# Side-chain swaps in a minibinder against a DUF86 domain-containing protein

Target, a DUF86 domain-containing protein or one domain of it: MSPRERQRLQDILVAIAVIRSHLERGDLNDGLVVDAVRVRLIEIGQAVKALPQELLAQEPALPWAQIAGMRDRLAHRYFDASHAILAATVNEDLPILEAAVGRLERIVADAAVWPRP

Starting minibinder, 83 residues: SDEEKERIRRILLEVLQENLDRSWTVSELAYEILRRMGIDPEENYKPVAKARWEIVDLGHSKLPEGYELVKEPGEQRLRRRAQ

Computed backbone of the complex, before any changes:
């Protein structure tokens, strides 16, 4: 596991925290809030897409393919995922993802503690 | 898979047709679809999350005839048009 994998896991946690901050300031009926949440979800999908499949397999209960696919789906201008999925993602998926990413961070941190020969 | 996506699509249409006056969130639809597939949605987070995205993908390609997305604070619901 590399420092880049740790950074990507941290990027996910930061993005989740930023989403919560956006939702403290507005809600998903506000187009600016929706767009901000969409950007953070794209960043999450991008970070997950960049993580090794062997690391993600340590958390097999998460739908990693769908999470990684958020980048492609949400970046497409004609895909109005903000109207169908954002509430479910924010309320039901993000807490589970946050807990799983926290567990993955500990795995990566433990592997990095031992110095390379 | 394409076969799994088609099964979800078929069950979605059955659920909507059997419940013409109900509005649904994407999560409620995913739960009902999975129950009809014999999968307990309360014990199976991953299939629920996958089904939600399949429902969204179907909605963006084409809503079932006579249905509309209805915006509510913090959510969207699928329901039959009142016409």
């Amino acid at each position: 596991m590399s420092p880049r994998e740790r950074q990507r896991l941290q990027d996910i946690l930061v993005a989740i925290a930023v989403i919560r901050s956006h939702l403290e300031r507005g809600d998903l009926n506000d187009g600016l809030v929706v767009d901000a949440v969409r950007v953070r979800l794209i960043e999450i999908g991008q970070a997950v897409k960049a993580l090794p499949q062997e690391l993600l397999a340590q958390e097999p209960a998460l739908p990693w393919a769908q999470i990684a696919g958020m980048r492609d789906r949400l970046a497409h201008r004609y895909f109005d995922a903000s109207h169908a999925i954002l509430a479910a993602t924010v309320n039901e998926d993000l807490p589970i993802l946050e807990a799983a990413v926290g567990r993955l961070e500990r795995i990566v941190a433990d592997a990095a503690v031992w110095p390379r020969p | 898979s394409d076969e799994e996506k088609e099964r979800i699509r078929r069950i979605l249409l059955e659920v909507l047709q059997e419940n013409l006056d109900r509005s649904w969130t994407v999560s409620e639809l995913a739960y009902e679809i999975l129950r009809r597939m014999g999968i307990d949605p309360e014990e199976n987070y991953k299939p629920v999350a996958k089904a939600r995205w399949e429902i969204v993908d179907l909605g963006h390609s084409k809503l079932p005839e006579g249905y509309e997305l209805v915006k509510e604070p913090g959510e969207q619901r699928l329901r039959r048009r009142a016409q």

The site was mostly helical. It included a nonpolar stretch at target Ala84, Ile85 and Ala88, the acidic pair Glu92 and Asp93, a loop from Pro60 to Pro63, and a helix face bearing Gln66, Met70, Arg73 and Leu74. The starting binder met it mainly through helix 3, with further contacts from helix 2 and strand 2.

Every structure and binding outcome here came from computation rather than experiment. Each design was made from, and compared with, the current lead, which at first was the starting sequence.

## 1. K50N

With K50N, the binder was predicted to bind far more weakly. Lys50, on binder helix 3, had rested against target Gln66. Asparagine is shorter and uncharged, so it may have failed to reach that partner, although the variant could not be placed reliably enough to tell.

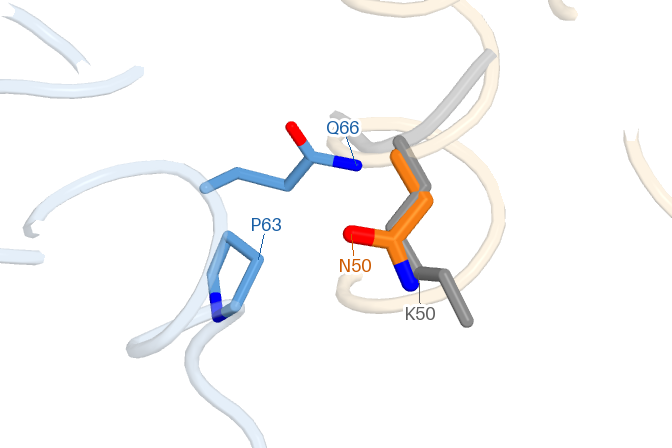
K50N beside target Pro63 and Gln66, with the old side chain gray, the new one orange and target residues blue. Dashes in these pictures mark polar contacts in a single prediction; a bond that most other predictions lack is treated as absent in the text.

## 2. R52D and L69N

Pairing R52D with L69N also made predicted binding far weaker, and left the pose uncertain. Binder Arg52, on helix 3, had lain against target Ile85 and Ala88 while forming salt bridges with Glu92 and Asp93. Aspartate would bring a negative charge toward those acids. Binder Leu69, on strand 1, had no steady target contact, but its share of the loss could not be separated out.

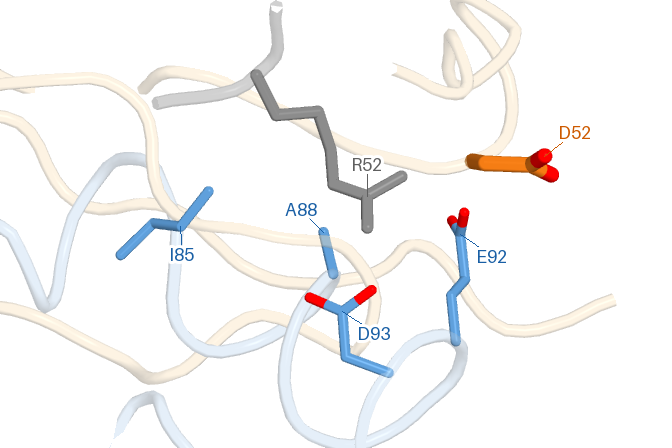
R52D laid onto the earlier pose, with target Ile85, Ala88, Glu92 and Asp93.

## 3. K50M

The K50M design was predicted to bind more weakly than the current lead. No dependable pose showed what became of the contact with target Gln66. Methionine keeps much of lysine's length without its charge, and it cost less than asparagine, suggesting that both reach and a charged tip mattered.

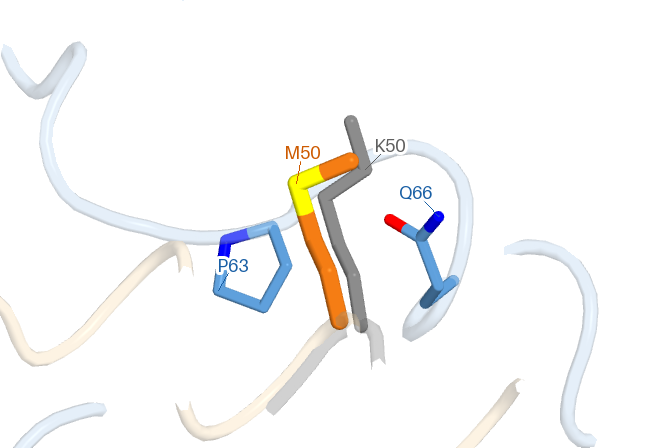
K50M beside target Pro63 and Gln66.

## 4. H60R

H60R left predicted binding about the same, and was not kept. On binder helix 3, His60 had touched target Phe79, whereas Arg60 lay against target Arg73. That brought two positive charges close together, perhaps cancelling any benefit from the new packing.

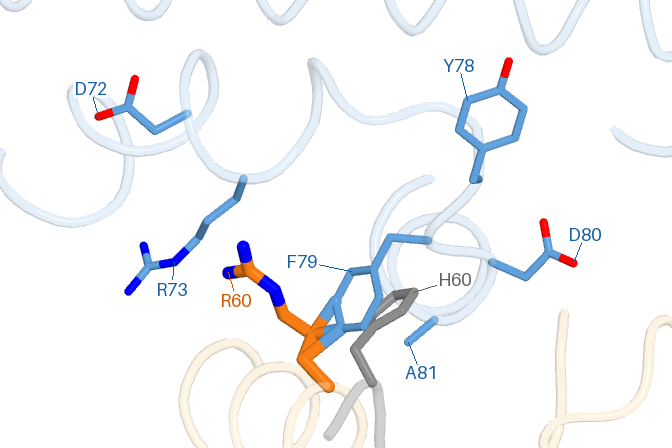
H60R among target residues including Arg73 and Phe79.

## 5. P73L

Weaker binding was predicted for P73L. Pro73 sat in a binder loop and only grazed target Asn29, and the variant had no reliable placement. So faint a contact explained little, though leucine's bulk may have suited the loop poorly.

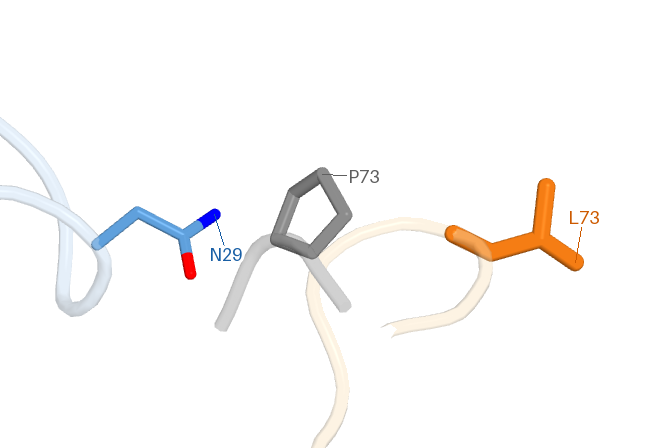
P73L laid onto the earlier pose, near target Asn29.

## 6. S27E

The S27E swap gave a design predicted to bind far more weakly. Ser27, on binder helix 2, had hydrogen-bonded to target Glu92. The new pose was uncertain, but replacing a small hydroxyl donor with a longer, negative side chain probably turned attraction into repulsion.

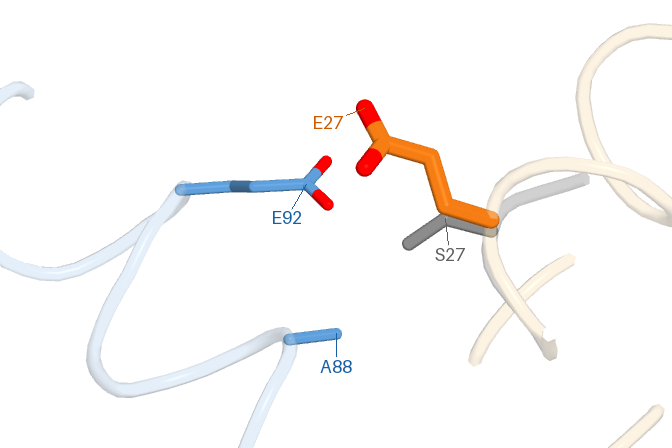
S27E laid onto the earlier pose, with target Ala88 and Glu92.

## 7. Y45R

Y45R sharply weakened predicted binding. Tyr45, on binder helix 3, had packed against target Pro63, Asp93 and Ile96 and hydrogen-bonded to Asp93. Arginine might seem a natural partner for that acid, yet no trustworthy pose emerged. The position probably needed tyrosine's combination of a rigid ring and a hydroxyl.

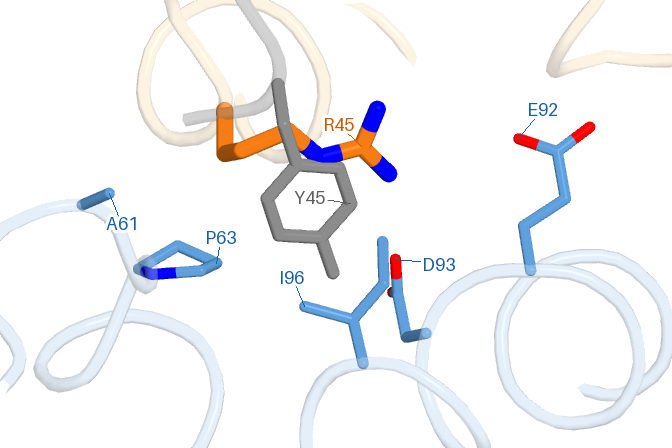
Y45R with target Pro63, Asp93, Ile96 and their neighbours.

## 8. Y31K

The Y31K design was predicted to bind more tightly, and became the current lead. Tyr31, on binder helix 2, had made no steady target contact, while Lys31 brushed target Glu92. Elsewhere, binder Val56 gained packing against target Ala81. A positive charge near the acidic pair may have helped, since electrostatic attraction does not require close packing.

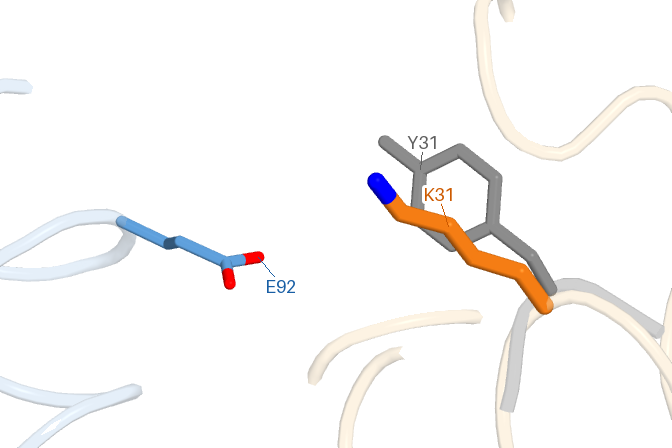
Y31K near target Glu92.

## 9. K46A and A49G

Made together on the Y31K lead, K46A and A49G gave far weaker predicted binding and no dependable pose. Binder Lys46 had hydrogen-bonded to the backbone of target Pro60 and lain along Ala61, Leu62 and Pro63. Binder Ala49 had only skimmed target Pro63 and Asp93. Alanine cannot replace lysine's hydrogen bond, and glycine could loosen helix 3, so either swap may have contributed.

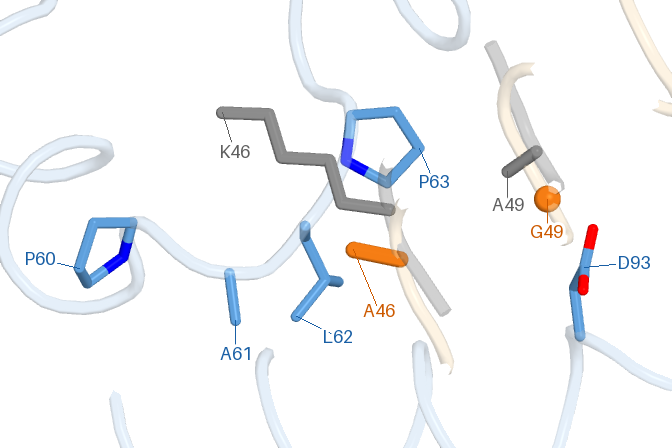
K46A and A49G with target Pro60 through Pro63 and Asp93.

## 10. Y45R

Repeated with Lys31 in place, Y45R was again predicted to bind far more weakly. Binder Tyr45 had retained its contacts with target Pro63, Asp93 and Ile96 in the current lead, and the variant could not be positioned with confidence. The added lysine evidently did not make the tyrosine dispensable.

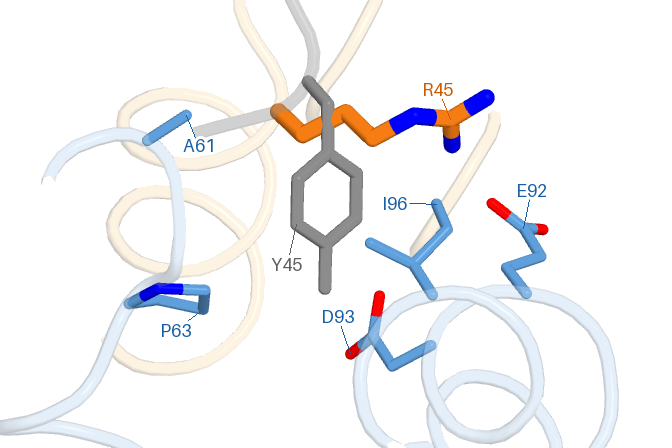
Y45R beside target residues including Pro63, Asp93 and Ile96.

## 11. Y45R and K46L

Combining Y45R with K46L produced a large drop in predicted binding and an unreliable pose. Besides giving up the tyrosine, this design removed the binder amine available to bond with the backbone of target Pro60. Leucine offered no rescue, but its own cost was unclear because Y45R alone had already fared so poorly.

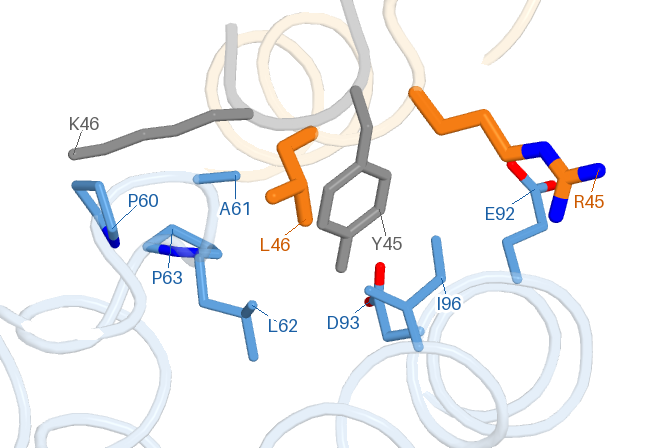
Y45R and K46L laid onto the earlier pose, with target Pro60 through Pro63, Glu92, Asp93 and Ile96.

## 12. P73G

Tighter binding was predicted for P73G, which joined Y31K in the current lead. Binder Pro73 had no steady target contact in the preceding lead. Gly73 lightly touched target Asn29, and binder Val26 gained packing against target Ile85. Given the setback with leucine, a small, flexible residue may have let this loop settle more comfortably.

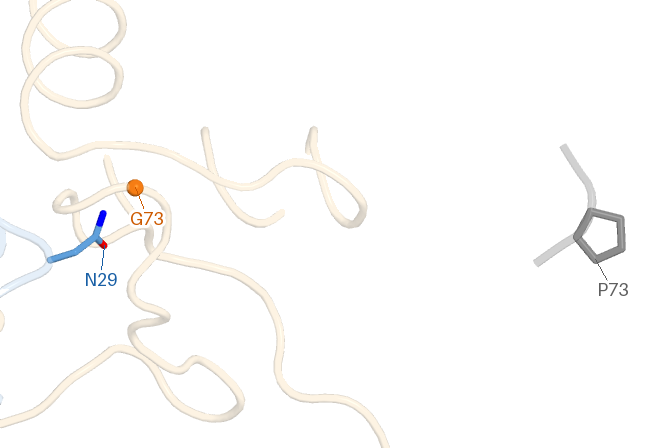
P73G near target Asn29, with the old binder laid onto the new pose.

## 13. G59L and Q76T

The design carrying G59L and Q76T was predicted to bind more tightly, and both swaps were carried forward. Position 59, on binder helix 3, grazed target Ala81 before and after. On strand 2, Gln76 had contacted target His83 and Ala84, while Thr76 kept only Ala84. Binder Val26 shifted from target Ile85 to Ala84, and binder Glu75 lost its contact with target Ala87.

These contacts did not explain the gain. Leucine favors helices more than glycine does, and threonine suits strands, so the fold may have been steadier. Neither swap could be credited alone.

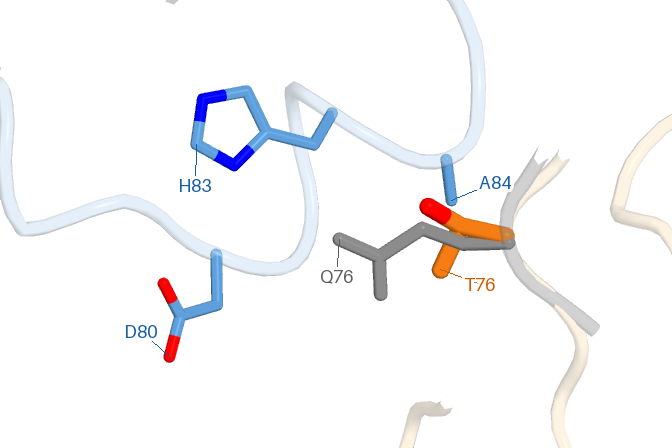
Q76T with target Asp80, His83 and Ala84.

## 14. R52M

R52M was predicted to bind far more weakly than the current lead, and its pose was uncertain. Methionine could in principle cover target Ile85 and Ala88 as binder Arg52 had, but could not form salt bridges with Glu92 and Asp93. This single swap suggested that the position needed its positive charge, consistent with the earlier design containing R52D.

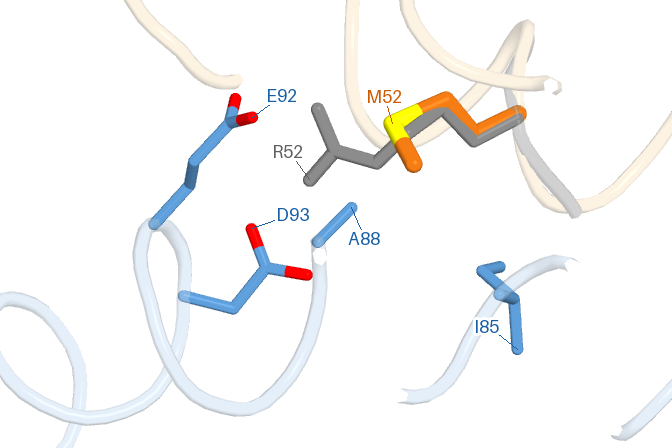
R52M laid onto the earlier pose, with target Ile85, Ala88, Glu92 and Asp93.

## 15. L69F

Predicted binding was essentially unchanged by L69F, so leucine stayed. By now binder Leu69 rested against target Asp80 and Ala81. Phe69 kept both contacts and also reached Ala84, but touching more of the target brought no clear advantage.

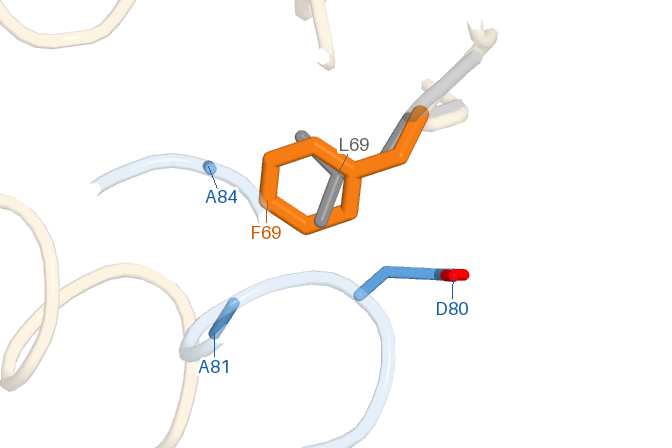
L69F with target Asp80, Ala81 and Ala84.

## 16. W53D

With W53D, predicted binding fell steeply. Trp53, on binder helix 3, had spread across target Gln66, Met70, Arg73, Leu74 and Ile85, and the variant gave no reliable pose. Although aspartate might pair with Arg73, such a small, charged group probably could not replace a broad ring against the nonpolar side chains.

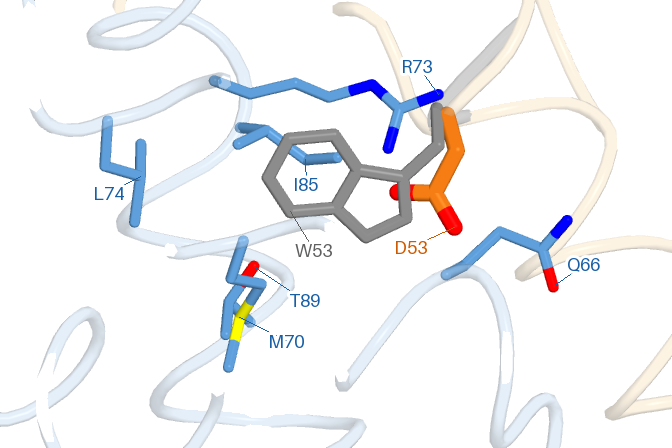
W53D laid onto the earlier pose, with target residues including Met70, Arg73, Leu74 and Ile85.

## 17. H60F

The H60F design was predicted to bind about as tightly as the current lead, and was set aside. Binder His60 had contacted target Phe79, whereas Phe60 met Ala81 and Ser82. Arginine had also changed partners with little effect, so this position appeared tolerant.

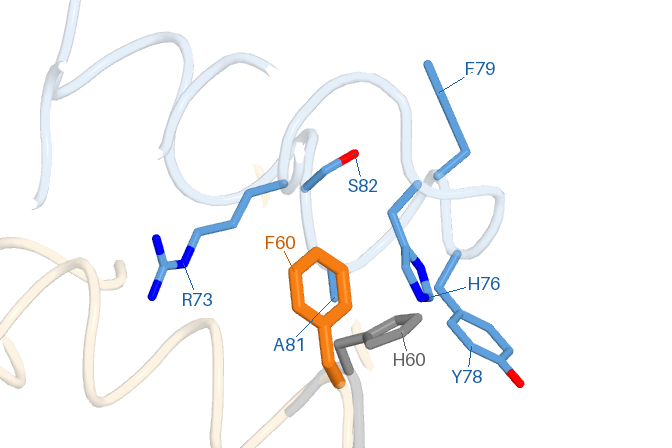
H60F among target residues including Phe79, Ala81 and Ser82.

## 18. Y45R

On the updated lead, Y45R once more gave far weaker predicted binding. This time a pose was available: binder Arg45 kept contact with target Ile96 but lost tyrosine's packing and hydrogen bond with Asp93. Binder Lys31 gained a salt bridge to target Glu92, and binder Ala49 packed against target Pro63. Meanwhile, binder Lys50 and Asp57 lost their packing against target Gln66 and Arg73, respectively, suggesting that tyrosine had helped seat the whole of helix 3.

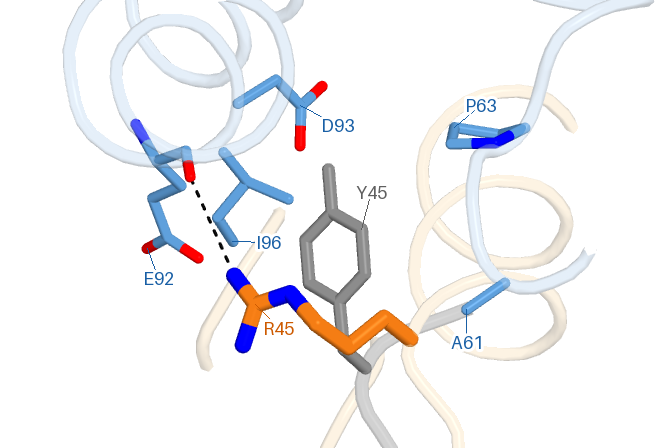
Y45R with target Ala61, Pro63, Glu92, Asp93 and Ile96.

## The overall lead and what the target wants

Design 13, carrying Y31K, G59L, P73G and Q76T, ranked best and was predicted to bind far more tightly than the start. Its confidently modelled interface included a backbone hydrogen bond from binder Gly74 to target Asn29.

Its sequence: SDEEKERIRRILLEVLQENLDRSWTVSELAKEILRRMGIDPEENYKPVAKARWEIVDLLHSKLPEGYELVKEGGETRLRRRAQ

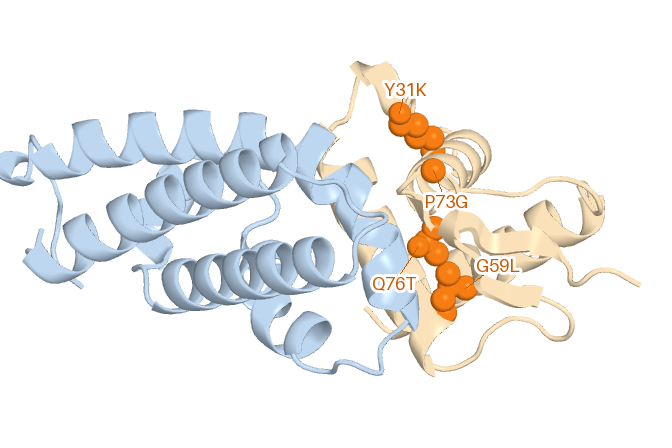
The whole final complex, with the target pale blue, the binder pale orange and side chains that differ from the start as orange spheres.

The predictions favored an interface carried by binder helix 3. It used tyrosine at 45 to pack and hydrogen-bond at target Asp93, a long, charged lysine at 50 against target Gln66, arginine at 52 for the acidic pair, and tryptophan at 53 across the patch around target Met70 and Leu74. Binder Lys46 probably helped hold the target loop, though it was never swapped alone.

Around that core, the predictions favored a small hydrogen-bond donor at binder position 27, lysine at 31, glycine at 73, and Leu59 together with Thr76. Positions 60 and 69 tolerated the single swaps tried. The predictions argued against placing acids opposite target Glu92 and Asp93, removing the charge at binder positions 50 or 52, putting leucine at 73, or trading the central aromatic rings for charged side chains.